User: A phenylalanine sits on a helix at this site on 6,7-dimethyl-8-ribityllumazine synthase from Verrucomicrobiota. How does my minibinder meet it?

Target: MSRLSPEPSNIDGSDFRVAIVAARYNQIYVDGLLFGVQAALAKAGVLEEKIIIERVPGSNELPIAARLMAGKADFDAIVALGVIIAGGTKHFELVADSSNIGLQQVALELGIPVVNGVIVGDNEDLVKERCVGRIPKGAEFGQCALEMAQLRRDYR

Starting binder: LKIEFYELEDGAKKVVITDEDAGGKGYVQMMIKKLDDGKVFRPGLELVENGTKSTFKVFTIEEARKEIEENKKESKIYEAALEALEELLKQ

Structure prediction before any mutation:
Amino acid sequence: MSRLSPEPSNIDGSDFRVAIVAARYNQIYVDGLLFGVQAALAKAGVLEEKIIIERVPGSNELPIAARLMAGKADFDAIVALGVIIAGGTKHFELVADSSNIGLQQVALELGIPVVNGVIVGDNEDLVKERCVGRIPKGAEFGQCALEMAQLRRDYR
Amino acid sequence: LKIEFYELEDGAKKVVITDEDAGGKGYVQMMIKKLDDGKVFRPGLELVENGTKSTFKVFTIEEARKEIEENKKESKIYEAALEALEELLKQ
């Protein structure tokens, strides 16, 4: 009766190919997320040479980069990583919304899971805790990628 | 250098070492989480001062120590990384 709980499943990722597209803006925080994703993928057996990473200037570039990567190889999942910290105007919310919509559109158009790993925070402390501190968001994004990659394979 | 230790909610232990004089561009992150076969996660990070390189590898503790030792002569941040690795292992 615990099927309703999301179990951290023992997904065998040894045959997966995973794309990661990571923004350079706020790089130390994005690299903290990337670190957690890579660790989760490695724990599941995804081979280092099957993890393809591209860097882009900012979160607005994540959707098109994901689309371009998918044109070059068959990926089981794509993880998009970015960090947007509030700057005192609503502009950061518009950037976050645009990126989110673009990532979802790429996923649906290509039939490839795209994990939205863009962290949006009101201040640097909230972002730091999730990206490099105690909250393992990167690992959570990696686990999401594994589960969705498996789901995609189950329905191919 | 700014050195910050974390214990993550999933049981991993992490250190972040930042060269504050490099405007946040020089850093190392190391994470230790034991696996059933005694391996640990240590994603490879490098000094991000004159270029960007992100390296991920699963190391045994001895492999991680050796890699840091081989690089410590070239960077203060790698000297601090060796001390930080030993501190993580005490816990």

Advisor: Binder strand residues Q29 and M31 lie against that ring, the target's F35, while the first strand follows the target's G133–P136 loop. All structures and binding outcomes here are computed, not measured.

User: Do the binder mutations E7→Q, M31→V and K57→R improve complementarity?

Advisor: No, predicted binding worsens, with no reliable pose. Valine may be too short to reach target F35 as methionine does, though the other mutations could contribute.

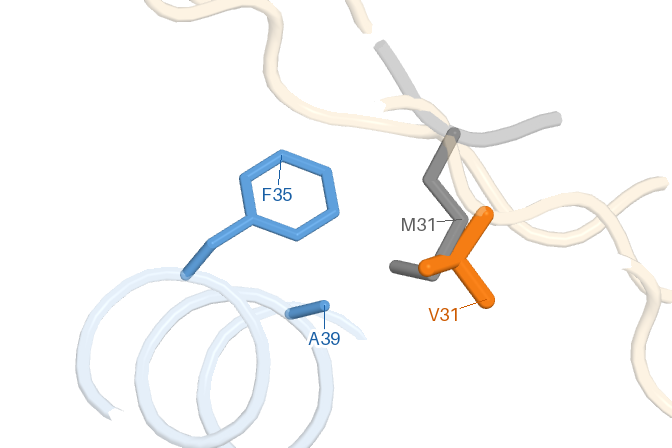
M31→V near target F35 and A39, with the old side chain gray, the new orange and target residues blue. In every panel, a dashed line is a polar contact in that particular model; some don't hold up in repeat predictions, and the text doesn't count them.

User: Would a mutant with Q29→R, L45→I and E46→R be preferred over the parent?

Advisor: Yes, it is predicted to bind better and becomes the parent. R29 keeps glutamine's hydrogen bond to the target's I28 backbone but packs against I28 instead of F35. I45 and R46 make no lasting contact. The binder shifts, and its D36 forms a salt bridge with target K43. No single mutation can take the credit.

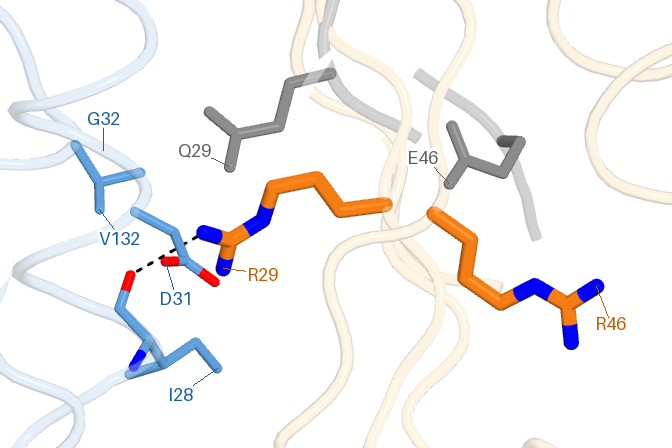
Q29→R and E46→R with target I28, D31 and V132.

User: Do R29→K, S54→T and F56→R make a weaker binder?

Advisor: Yes, far weaker in the prediction, which finds no dependable pose. The parent's F56 rests against target Q38, A42, E48 and I51, a partly nonpolar patch that may suit a ring better than a charge.

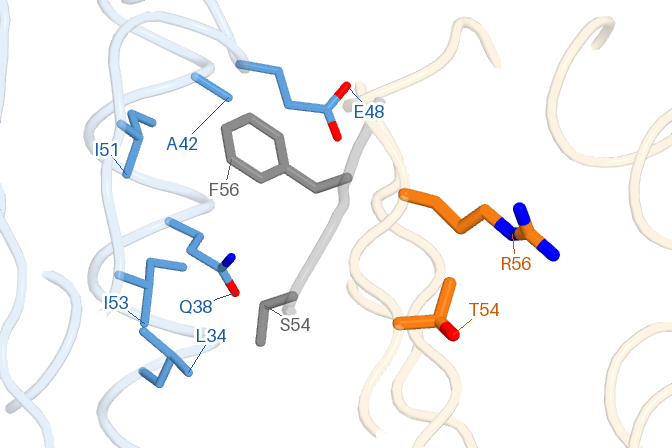
F56→R and S54→T near target Q38, A42, E48 and I51.

User: Does E49→N improve the fit?

Advisor: No, predicted binding is about unchanged. This loop residue goes from grazing target Q27 to hydrogen-bonding with it, perhaps merely replacing a bond to water. The parent stays.

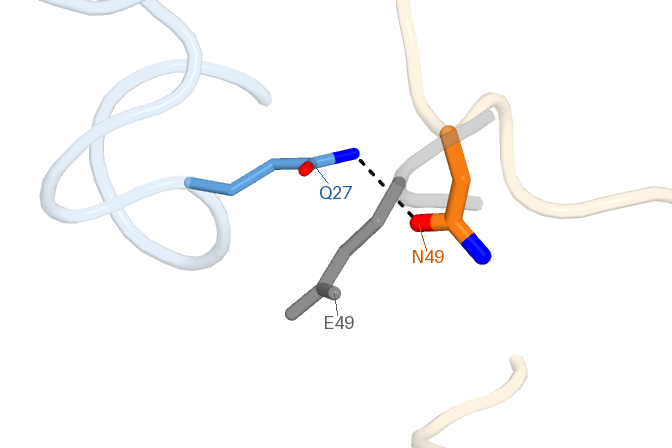
E49→N beside target Q27.

User: Is K33→R with K57→Y preferable to the parent?

Advisor: No, the parent is predicted to bind far better, and the mutant has no convincing pose. K33 lies against target F35, while K57 has no stable contact. Either bulkier replacement might disturb the fit.

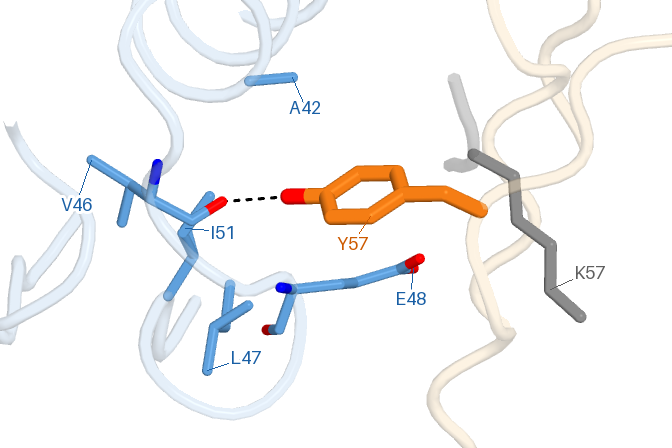
K57→Y near target A42, E48 and I51.

User: Do R29→L, M31→I and V58→P weaken binding?

Advisor: Yes, greatly, by prediction, leaving no trustworthy pose. The parent's side chains facing target I28 and F35 both change, and proline removes a backbone hydrogen-bond donor from a strand. Any of these could be responsible.

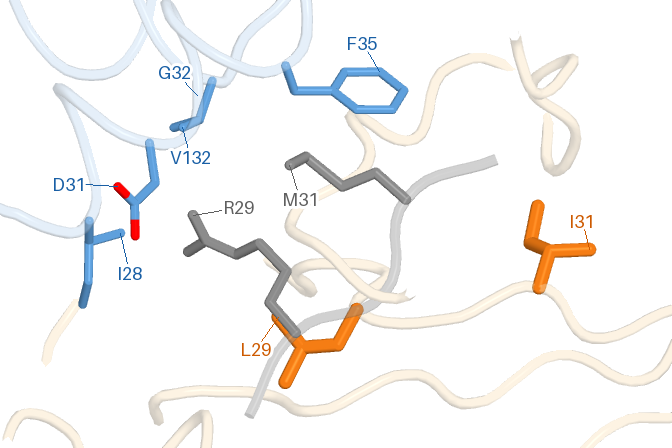
R29→L and M31→I near target I28, D31 and F35.

User: Does T52→E improve complementarity?

Advisor: Yes, modelled binding improves, and this becomes the parent. Neither side chain holds a steady target contact at this strand position, so contacts do not explain the gain.

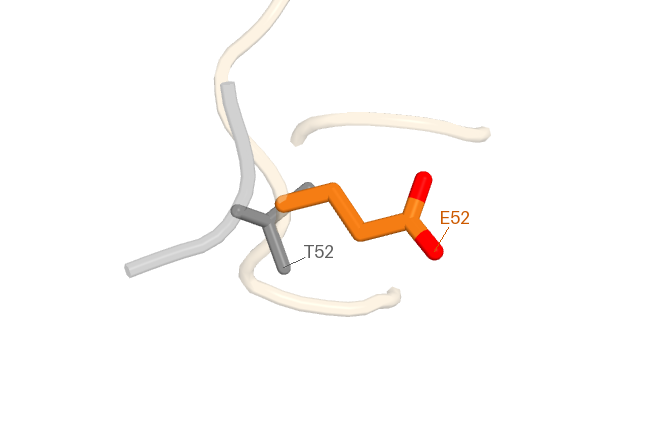
T52→E, with no target residue close enough to draw.

User: Would Y27→A be favored over the parent?

Advisor: No, they are predicted to bind about equally, so Y27 stays. Its packing on target I28 and hydrogen bond to target D31 vanish, but binder R29 now meets D31, which may compensate.

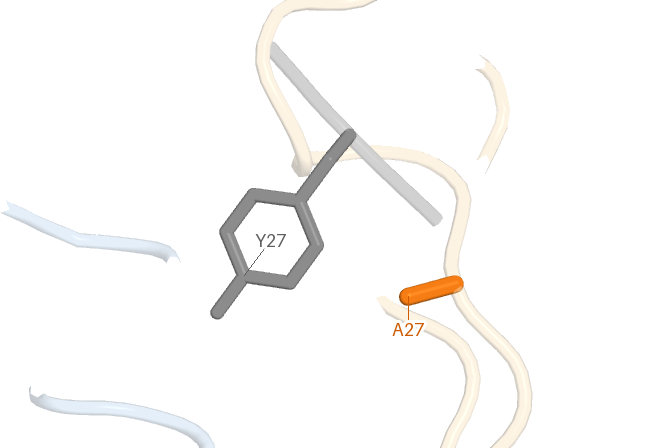
Y27→A, with no target residue close enough to draw.

User: Do R29→I and F56→I make the binder weaker?

Advisor: Yes, it is predicted to be weaker. The pose shifts and both isoleucines pack on target F35. Position 29 loses its hydrogen bond to target I28, and position 56 its hold on target Q38 and E48. Extra nonpolar contact with F35 apparently cannot repay those losses.

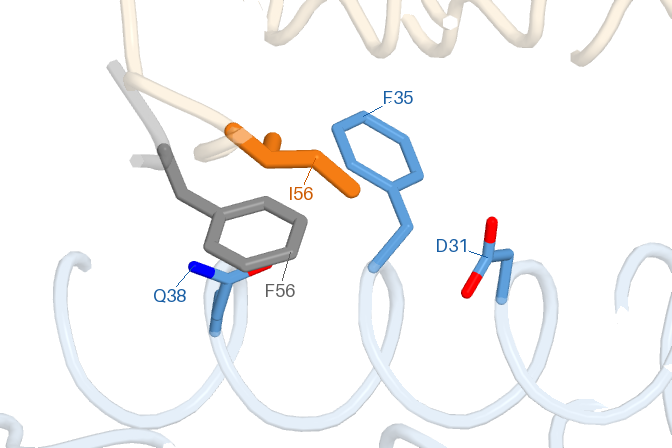
F56→I with target D31, F35 and Q38.

User: Do E7→F, Y27→K and S54→Q improve the interface?

Advisor: No, predicted binding worsens sharply and the pose becomes uncertain. E7 and S54 only brush target R134 and Q38, so larger residues might crowd them. Losing the Y27 ring alone seems an unlikely cause, since alanine is tolerated.

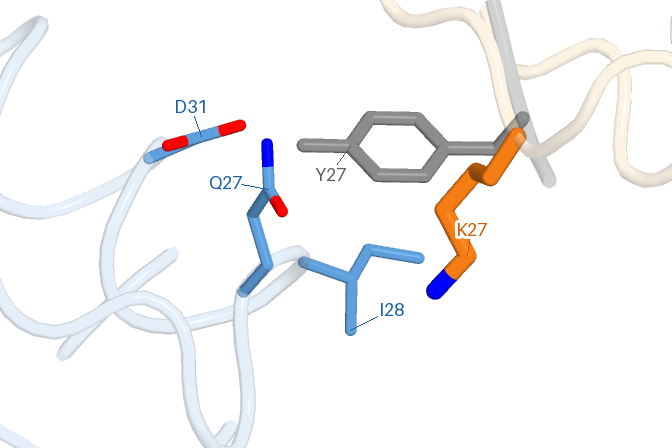
Y27→K near target Q27, I28 and D31.

User: Would L8→Q, R29→K and F56→A beat the parent?

Advisor: No, the parent binds better in the model. Q8 adds a hydrogen bond to the target's G133 backbone, but K29 lets go of target I28 and A56 scarcely reaches the patch phenylalanine covers. Those losses probably outweigh the new bond.

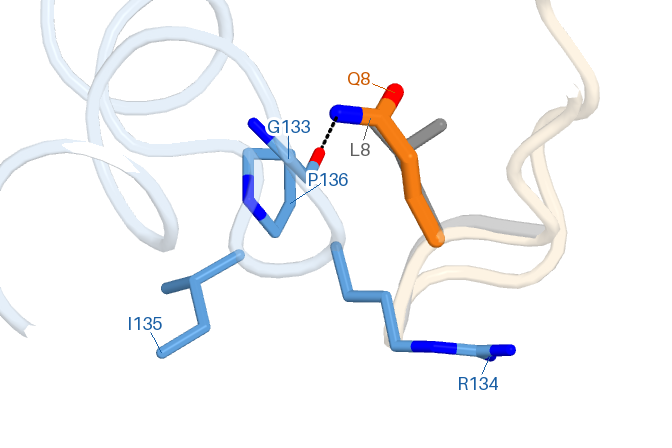
L8→Q beside target G133, R134 and P136.

User: Does E4→Y weaken binding?

Advisor: Yes, the predicted loss is large, with no reliable pose. E4 forms a salt bridge with target K128, which neutral tyrosine cannot replace. As this mutation stands alone, it suggests the charge pair matters.

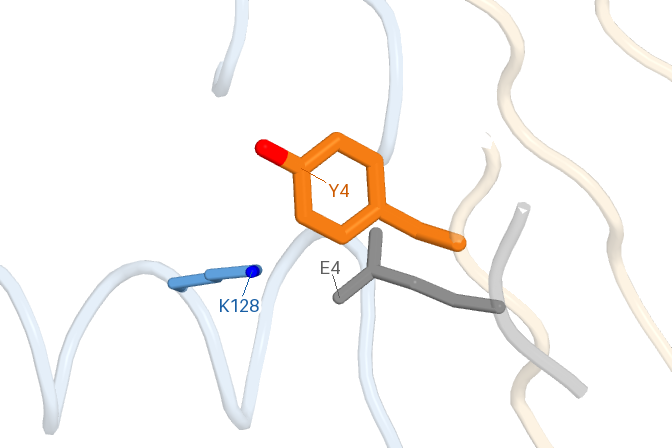
E4→Y near target K128.

User: Do G23→K, G24→P and K25→G improve complementarity?

Advisor: Yes, computed binding improves, giving a new parent. These loop positions have no steady target contact before or after, so the effect may come through loop shape. Elsewhere, binder L35 gains packing on target A39, binder R46 meets target L34, and binder D36 trades its salt bridge with target K43 for a backbone hydrogen bond.

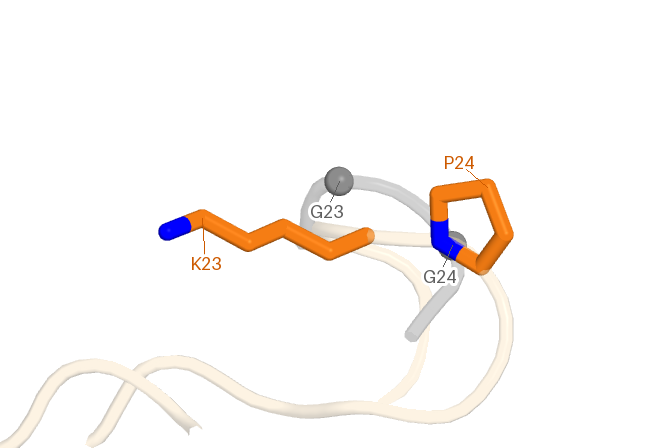
G23→K and G24→P, with no target residue close enough to draw.

User: Is the mutant with L8→I, E9→A and D36→E preferred?

Advisor: No, the parent is predicted to bind far better, and no credible pose emerges. Alanine cannot keep E9's salt bridge to target R134. However, L8's packing on the same loop and D36's bond to target K43 may also suffer.

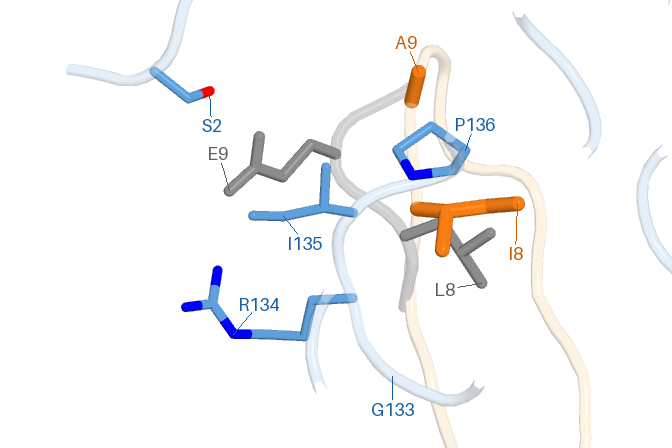
E9→A and L8→I near target G133, R134 and P136.

User: Do K34→L and P43→A make a weaker binder?

Advisor: No, a stronger one by prediction, and both carry forward. Binder L34 has no lasting contact, but A43 packs on target F35, which proline does not. Removing proline may also regularize the strand. The binder shifts off target P136, and its R29 gains F35 packing and a salt bridge to target D31.

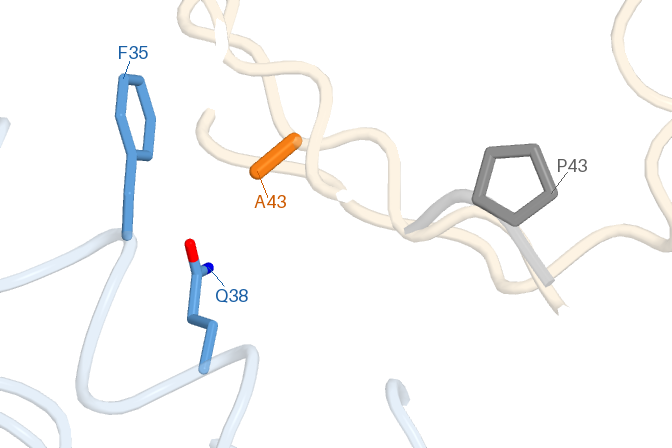
P43→A beside target F35 and Q38.

User: Do L8→Y, E9→K and K33→Y improve the fit?

Advisor: No, predicted binding is much worse. Y8 covers more of the target loop, and Y33, like lysine, just grazes target A39. K9 keeps its backbone bond to target R134 but replaces a salt bridge with a like charge, a plausible cause. Binder F56 also loses its bond to target E48.

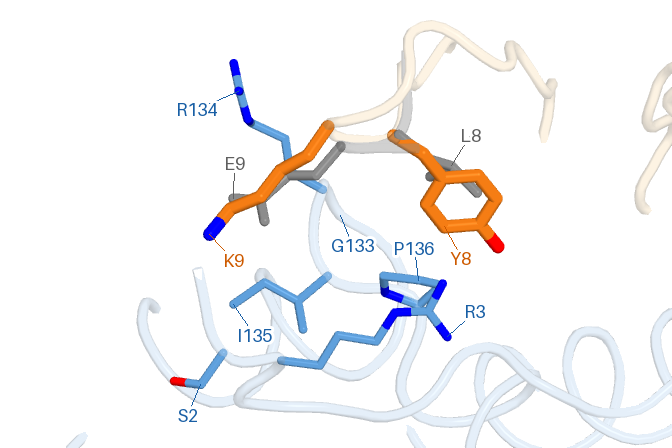
L8→Y and E9→K beside target R134, I135 and P136.

User: Would E62→D be preferred over the parent?

Advisor: No, neither is predicted to bind better. This helix position keeps its charge and makes no steady target contact either way, so E62 stays.

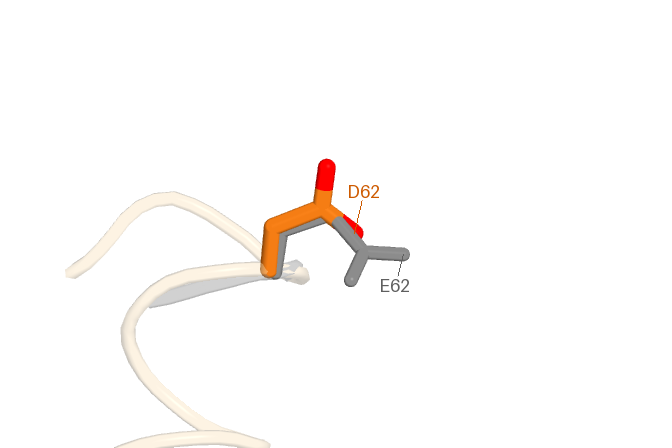
E62→D, with no target residue close enough to draw.

User: Which design is best overall?

Advisor: The parent that gains K34→L and P43→A, which also carries G23→K, G24→P, K25→G, Q29→R, L45→I, E46→R and T52→E. It has a confidently modelled interface and is predicted to bind far better than the start.

Its sequence: LKIEFYELEDGAKKVVITDEDAKPGGYVRMMIKLLDDGKVFRAGIRLVENGEKSTFKVFTIEEARKEIEENKKESKIYEAALEALEELLKQ

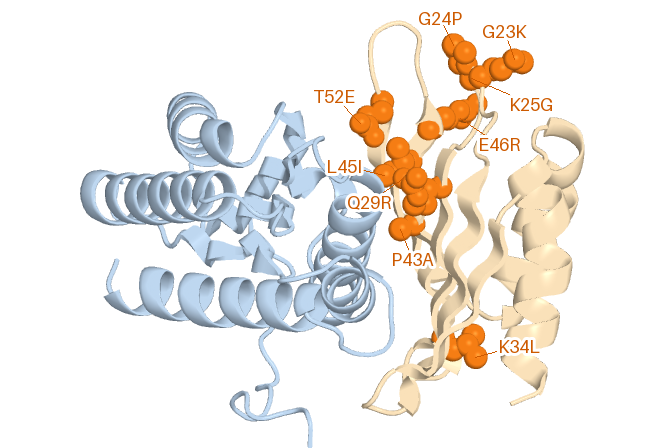
The final complex, with the target pale blue, the binder pale orange and changed side chains as orange spheres.

User: What does this target want from a binder?

Advisor: The predictions favor nonpolar cover for target F35, from binder M31, A43, I45 and the stem of R29, plus aromatic rings at binder 41 and 56 over target Q38 and A42.

Around this center, they favor matched charges: binder E4 with target K128, E9 with R134, D36 with K43, E52 with R55, and R29 with D31. Of these, only E4 and E52 are changed singly, and the E52 pairing appears only in a later pose. Binder Y6, L8 and K14 hold the target's V132–R134 stretch, while Y27 seems dispensable.

They disfavor losing the acid at binder 4. Mutants replacing E9, R29, M31 or F56 also fare worse, though always with other mutations present. An added hydrogen bond or wider packing does not guarantee a predicted gain.